# Nanobody edits at the surface of a Gilvimarinus VOC family protein

A tyrosine on a short helix stands between the strands and a proline- and glycine-rich loop of the target, a VOC family protein from Gilvimarinus. The binder is a nanobody, numbered sequentially along its chain. All structures and binding changes described here come from computation, and none is measured.

Target sequence: MQSLTPYVFYNGDCRAAFEFYRDILQTPIDAIMTYGEAPGGSPVADDYKNKIMHASMKIGASTLMASDAPPGNYQKPQGVSICLQTDTAAEAETLYGALSAGGDIQMPIEKTFWAERFGAFTDKFGIKWMINCDPVE

Starting nanobody: QVQLQESGGGLVQPGGSLRLSCAASGTLSSIPWMGWYRQAPGKERELVASITIVLFTFYAESVEGRFTISRDNVKNTLYLQMNSLKPEDTAMYYCRDVKGDSWGQGTQVTVSS

A model of the two together, with the target as the first chain:
């Protein structure tokens, strides 16, 4: 086994989501390709040809991968969160504030009994996140 | 680069079946979008079936319901199961990375009329 990689699905806004993460996390999008880029004809209708068949980016030592689900295949993510492990309280607060913008807050970022900072939210694209910073010893 | 080798073609009667194989020299699971193409004499190559890294499949209307694409990441092999074959399915069949630049030699499928 070499790694664990989250693969997430969007309902047509994968490019906007990855550009949002790129700007906040300051990491490039490693790959991005549309359904319409297939030689020999698009496998999807014209209104979906510009949607993302596959995208990837590195986040720290991990990789996030994603697609816009094909029409009729999208299901809102449930029961899963992506946790960002951060080095400092300042980093945690900065990422929480930026990634949660326009989304829904489940837990405001604050110090807890297990973490120097912890917060949880759903971003504006429907992806659930946790931000964690381990205690300073 | 991943090298791809097609096999499994042959002569078959209408209504018959064939399974094409595409052996990869590298890690097939790292290719986000794999496909089977075909080229009949005098026609352009067309995408017949494709499969994503997360196993979503797409088919040309002319083969939907008859052909099934699959991938075996352990054996590094892409498959095309072709059932209910028709004379119009006669073509040279190619597997490739959908976003790739090169074509292999292909495998000939001939459905006798």
């Amino acid at each position: 086994m070499q790694s664990l990689t989250p693969y997430v699905f969007y309902n047509g806004d994968c490019r906007a989501a990855f550009e949002f993460y790129r700007d906040i996390l300051q990491t490039p999008i490693d790959a991005i390709m549309t359904y319409g880029e297939a030689p020999g004809g698009s496998p999807v209708a014209d209104d979906y040809k510009n949607k993302i068949m596959h995208a990837s980016m590195k986040i720290g030592a991990s990789t996030l991968m994603a697609s816009d689900a094909p029409p009729g295949n999208y299901q809102k993510p449930q029961g899963v969160s992506i946790c960002l492990q951060t080095d400092t309280a300042a980093e945690a607060e900065t990422l929480y504030g930026a990634l949660s913008a326009g989304g829904d807050i489940q837990m405001p970022i604050e110090k807890t009994f297990w973490a120097e900072r912890f917060g949880a939210f759903t971003d504006k694209f429907g992806i659930k996140w946790m931000i964690n910073c381990d205690p300073v010893e | 680069q991943v090298q791809l080798q097609e096999s499994g073609g042959g002569l078959v009667q209408p209504g018959g079946s064939l399974r094409l194989s595409c052996a990869a020299s590298g890690t097939l699971s790292s290719i986000p979008w794999m496909g089977w193409y075909r080229q009949a004499p005098g026609k352009e190559r067309e995408l017949v079936a494709s499969i994503t890294i997360v196993l979503f499949t797409f088919y040309a209307e002319s083969v939907e319901g008859r052909f099934t694409i699959s991938r075996d990441n352990v054996k590094n092999t892409l498959y095309l199961q072709m059932n209910s074959l028709k004379p119009e399915d006669t073509a040279m069949y190619y597997c490739r990375d959908v976003k790739g630049d090169s074509w292999g030699q292909g495998t000939q499928v001939t459905v006798s009329s």

The nanobody's W33 and F58 both pack against that tyrosine, Y35. Each step edits the parent sequence, the best design so far, and is compared with it.

## Step 1: P32N

Binder P32, in CDR1, rests on target M33 and H54. With asparagine in its place, the design ranks far worse. No reliable pose emerges, perhaps because the loop needs proline's backbone restraint.

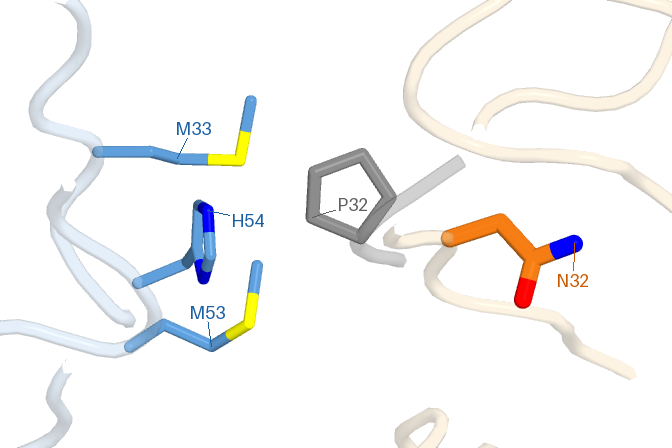
P32N near target M33, M53 and H54, with the old side chain gray, the new one orange and target residues blue. Throughout, dashed lines are the polar contacts of just the one model drawn; the description keeps to bonds found in a majority of the models.

## Step 2: V54P and K99S

Binder V54, in CDR2, lies against target Y7 and F9, while K99, in CDR3, forms a salt bridge with target E37. Predicted binding is reduced. The complex is too uncertain to assign contacts or separate the edits.

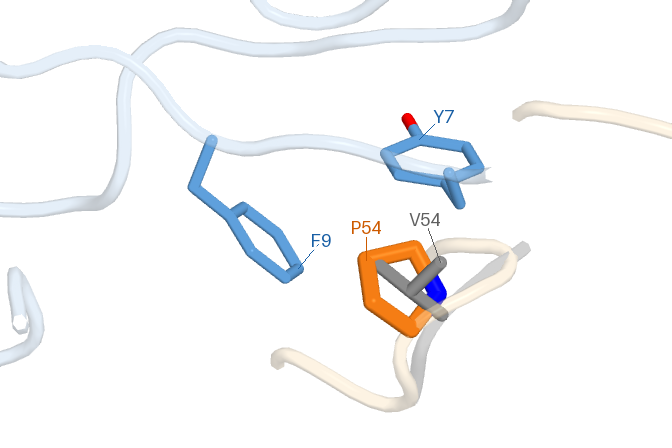
V54P beside target Y7 and F9.

## Step 3: I53M, V54P and V98I

In CDR2, I53 touches target Y7, and V54 touches Y7 and F9. CDR3's V98 meets target A38. This combination ranks better and becomes the parent sequence. Binder P54 and I98 keep their predecessors' partners, while binder M53 extends to target H54 and M65. Methionine's flexible reach may help, although no edit is isolated.

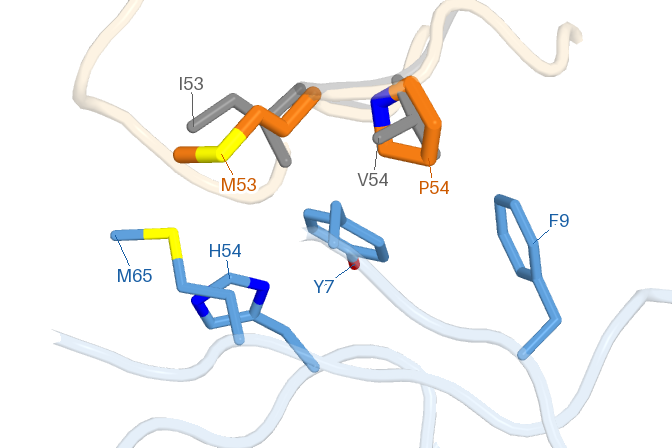
I53M and V54P with target Y7, F9, H54 and M65.

## Step 4: T52D and F58S

Both edits fall in CDR2, where T52 contacts target M53 and F58 packs against target Y35, P43, V44 and P70. Predicted binding is greatly reduced, and the pose is unresolved. Adding a charge and removing a ring could each disturb this largely nonpolar patch.

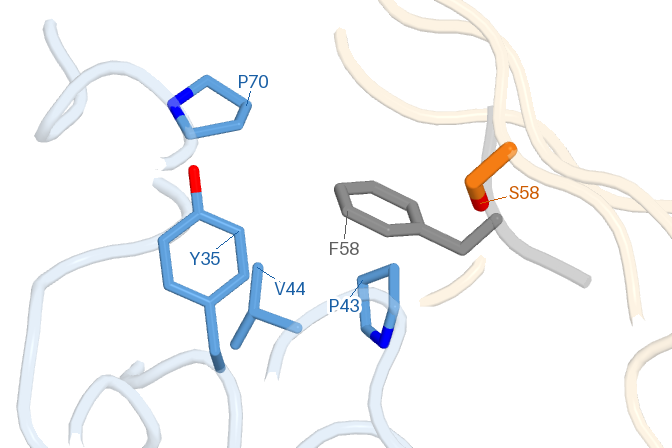
F58S with target Y35, P43, V44 and P70.

## Step 5: F56W and K99S

CDR2's F56 sits against target F9, P70 and N73. Binder K99 touches target M33 and pairs with E37. Predicted binding is improved, and both edits are carried forward. W56 covers the same partners with a broader ring, S99 only grazes target M33, and binder R96 now meets target P39. Better packing may offset the lost salt bridge. K99S and V54P, which ranked worse as a pair in step 2, now both belong to the parent sequence.

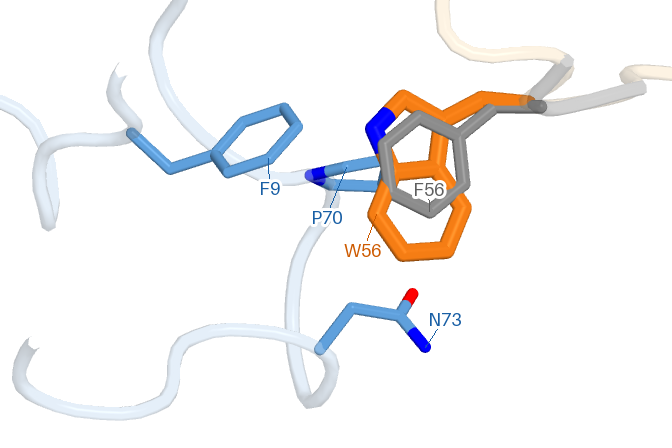
F56W with target F9, P70 and N73.

## Step 6: P32N, M53Y and F58M

Binder P32 contacts target H54, binder M53 contacts Y7, H54 and M65, and F58 contacts Y35, P43 and P70. The edited design ranks far worse, with no dependable pose. P32N alone was similarly costly in step 1, so the other edits cannot be judged here.

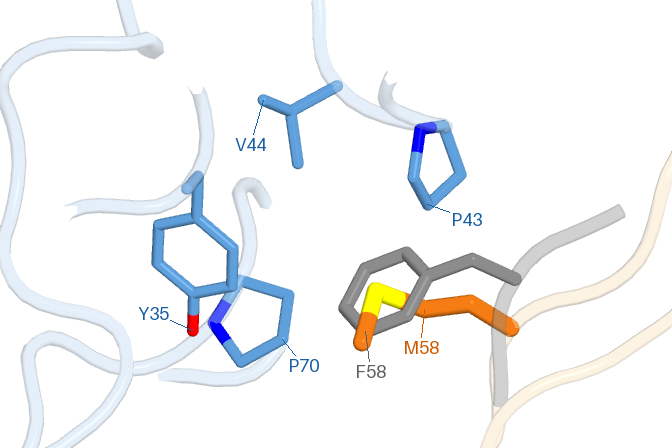
F58M with target Y35, P43, V44 and P70.

## Step 7: P32M

Methionine replaces the CDR1 proline that rests on target H54. Predicted binding is sharply reduced. M32 still reaches H54, but binder M53 no longer does. Framework Y37 also loses its packing on target P39, and framework L47 its backbone hydrogen bond to target G40. These distant losses suggest that proline helps position the whole binder.

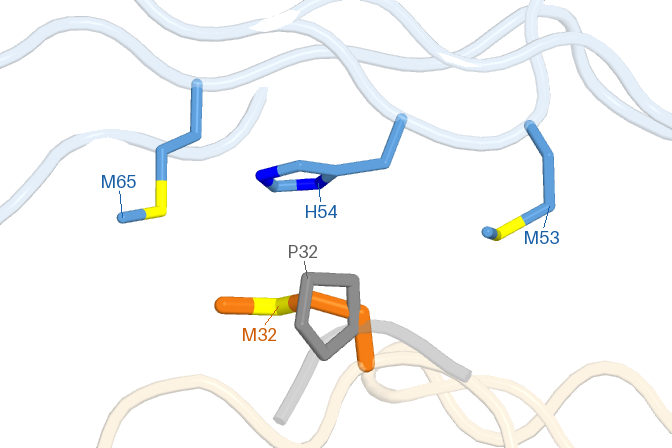
P32M near target M53, H54 and M65.

## Step 8: P32G, P54D and F58L

Binder P32 touches target H54, P54 lies on Y7 and F9, and F58 meets Y35, P43 and P70. The result ranks far worse and cannot be placed confidently. Removing both prolines may loosen the loops, and aspartate is a poor match for aromatic neighbors, but the effects are inseparable.

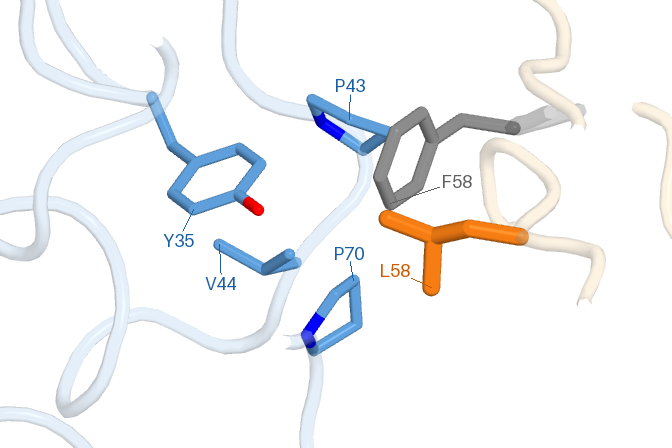
F58L with target Y35, P43, V44 and P70.

## Step 9: S30K

Binder S30, in CDR1, has no consistent target partner. With lysine there, predicted binding is essentially unchanged, and the edit is not kept. K30 forms a hydrogen bond to target Q2, which probably adds little where water can compete for it.

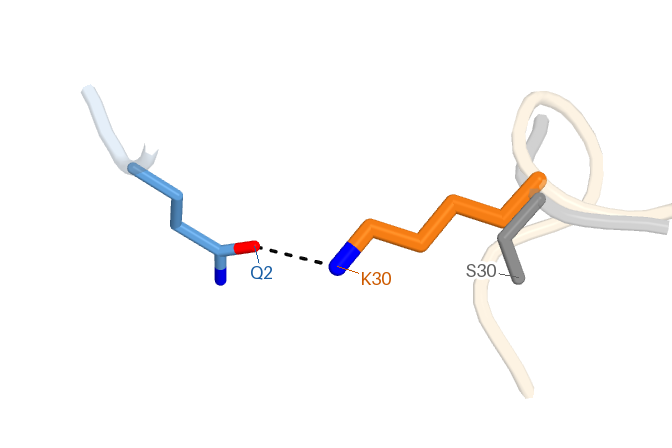
S30K beside target Q2.

## Step 10: P32Y, T52V and F58W

Binder P32 and T52 contact target H54 and M53, respectively, while F58 sits on Y35, P43 and P70. Predicted binding is much reduced. No trustworthy pose is available to show whether added bulk, the lost proline or the lost hydroxyl is responsible.

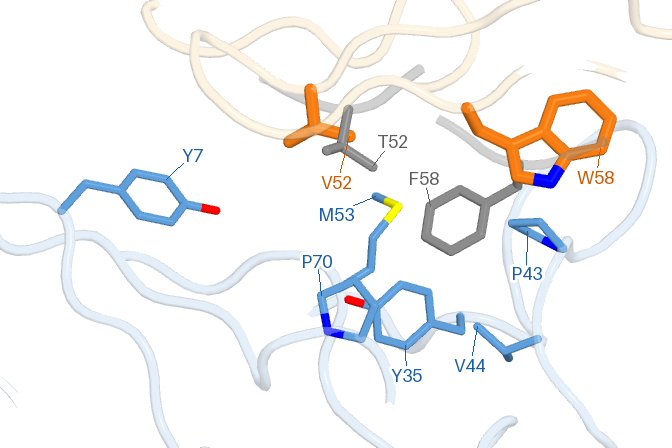
F58W and T52V with target Y7, Y35, P43, V44, M53 and P70.

## Step 11: S99N

CDR3's S99 makes only glancing contact with target M33. The asparagine variant ranks about the same and is set aside. N99 and binder P32 now pack on M33, while binder W33 leaves it. Binder L47 and R96 also lose their contacts with target G40 and P39. Gains and losses appear to balance.

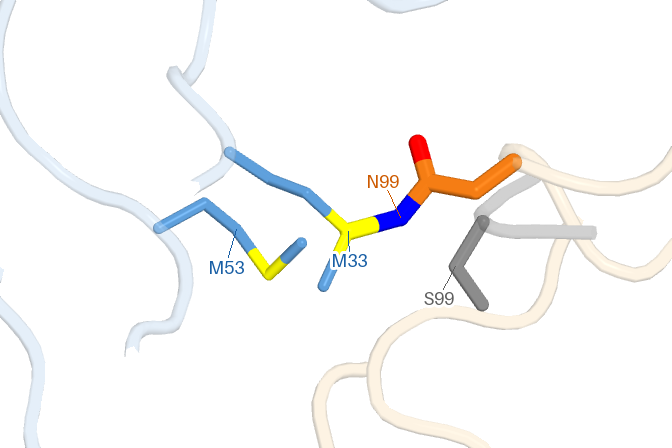
S99N near target M33 and M53.

## Step 12: R96F

Binder R96, in CDR3, packs against P39 in the target loop. Phenylalanine ranks better and joins the parent sequence. F96 retains that partner, so the gain probably reflects contact quality: an aromatic face suits a proline ring and avoids the cost of partly burying a charge.

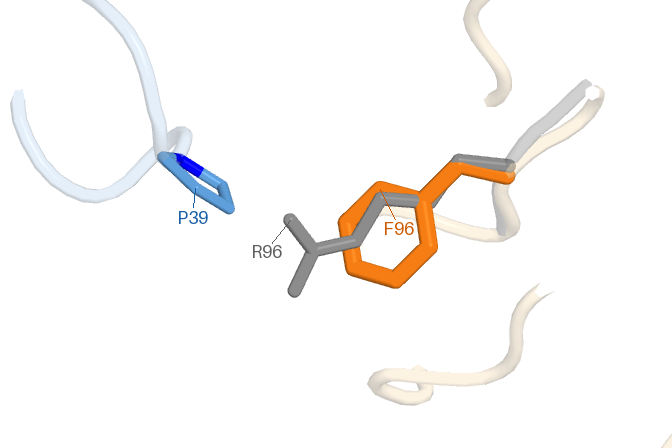
R96F beside target P39.

## Step 13: S30K and L55G

Neither S30 in CDR1 nor L55 in CDR2 touches the target consistently. Predicted binding is about unchanged, so the parent sequence stands. K30 again bonds to target Q2 and G55 makes no lasting contact, suggesting that both positions are peripheral.

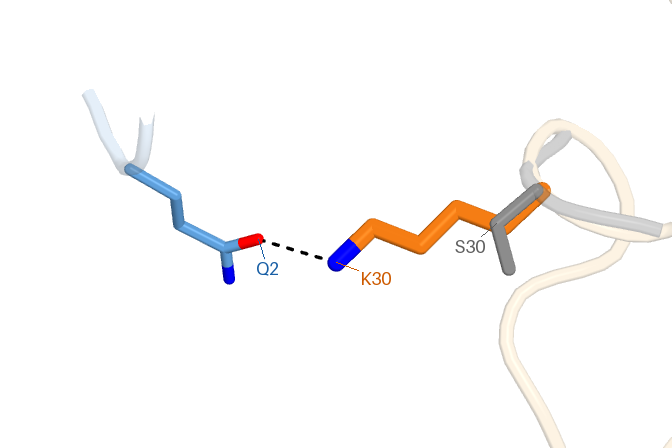
S30K beside target Q2.

## Step 14: P32I, I98L and S99N

Binder P32 meets target H54, and in CDR3, I98 meets A38 and S99 brushes M33. Together the edits rank far worse. I32 contacts target M33 and H54, L98 shifts to M33, N99 has no stable partner, and binder W103 picks up target P39. However, binder W33 loses target M33, Y35 and P43. That disruption plausibly outweighs the gains, though no single edit can be blamed.

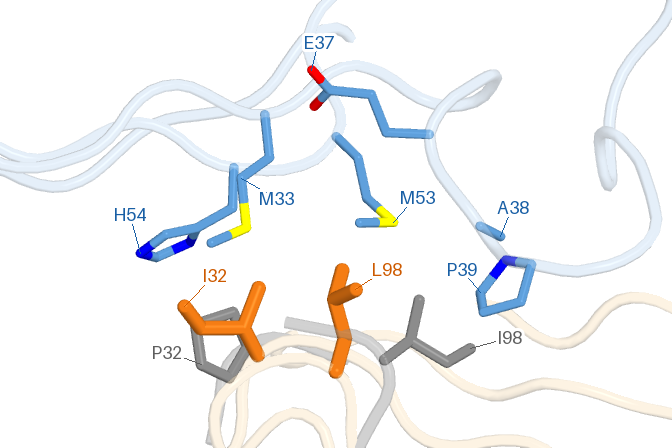
P32I and I98L with target M33, E37, A38, P39, M53 and H54.

## Step 15: M53Y

Binder M53, in CDR2, reaches target Y7, H54 and M65. Tyrosine leaves predicted binding greatly reduced. Y53 retains only Y7, like the original isoleucine, suggesting that a rigid ring cannot follow methionine's path to the other partners.

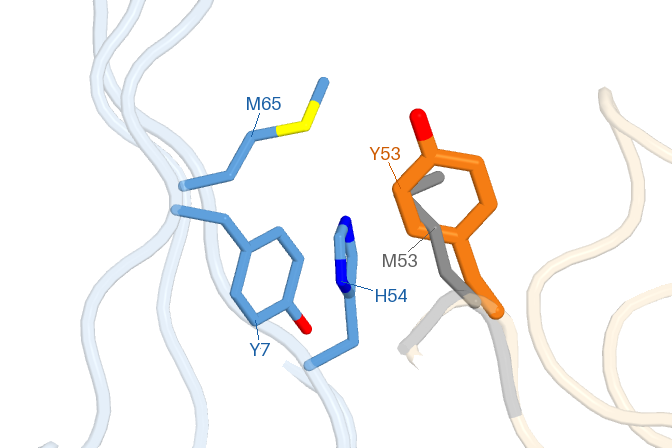
M53Y with target Y7, H54 and M65.

## Step 16: P32S, W33H and F58K

In CDR1, P32 touches target H54, and W33 spans target M33, Y35, A38, P43 and M53. Binder F58 shares Y35 and P43 and also meets P70. This design ranks far worse, and its pose is undetermined. Polar replacements probably strip away central packing, although changing P32 could suffice.

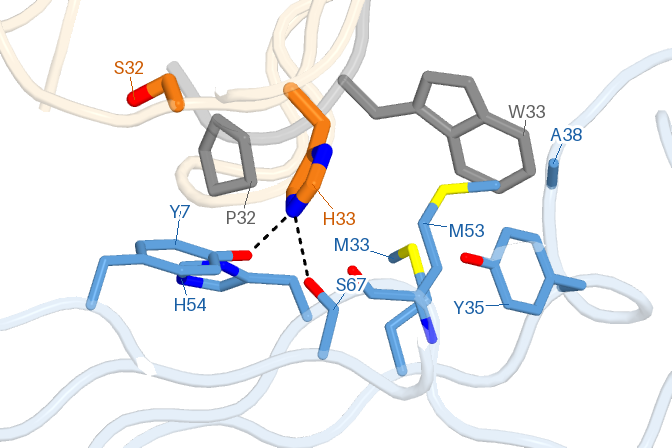
W33H and P32S with target Y7, M33, Y35, A38, M53, H54 and S67.

## Step 17: F58L

Leucine alone replaces the CDR2 ring that lies on target Y35, P43 and P70. Predicted binding is severely reduced, with no credible pose. Hydrophobicity is apparently insufficient here, and phenylalanine's size and flat shape may matter.

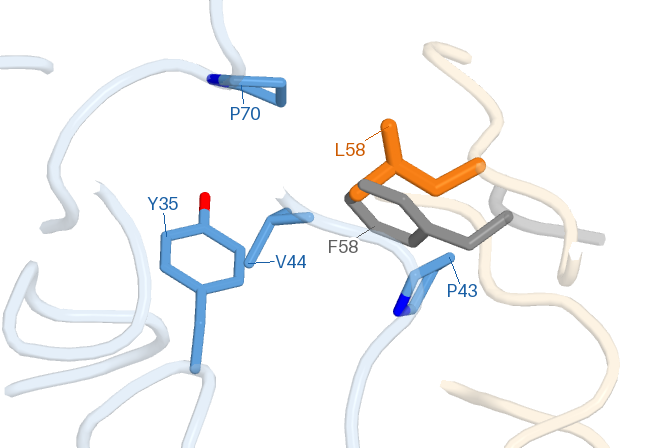
F58L with target Y35, P43, V44 and P70.

## The final design and what the predictions favor

The best design comes from step 12 and carries I53M, V54P, F56W, R96F, V98I and K99S. It ranks far better than the starting nanobody, and its predicted interface is moderately confident.

Final nanobody: QVQLQESGGGLVQPGGSLRLSCAASGTLSSIPWMGWYRQAPGKERELVASITMPLWTFYAESVEGRFTISRDNVKNTLYLQMNSLKPEDTAMYYCFDISGDSWGQGTQVTVSS

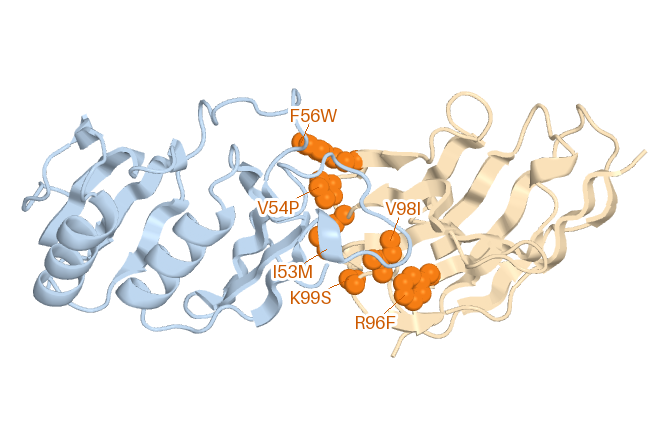
The whole final complex, with the target pale blue, the binder pale orange and side chains that differ from the start as orange spheres.

The predictions favor closely fitted nonpolar and aromatic side chains. Single edits support proline at binder position 32 against target H54, flexible methionine at 53 reaching Y7, H54 and M65, phenylalanine at 58 on Y35, P43 and P70, and phenylalanine at 96 on P39.

Binder W33 spans the center of the site, T52 meets target M53, and framework Y37 packs on target P39 and hydrogen-bonds to its backbone, though none is tested alone. Binder P54 on Y7 and F9, W56 on F9, P70 and N73, and I98 on A38 are favored only as parts of combinations.

The models argue against replacing binder P32 or F58, placing tyrosine at 53, or probably introducing polar groups into the central packing. Peripheral polar contacts appear to matter less: the hydrogen bond to target Q2 brings no clear predicted gain, and the best design does without the salt bridge to target E37.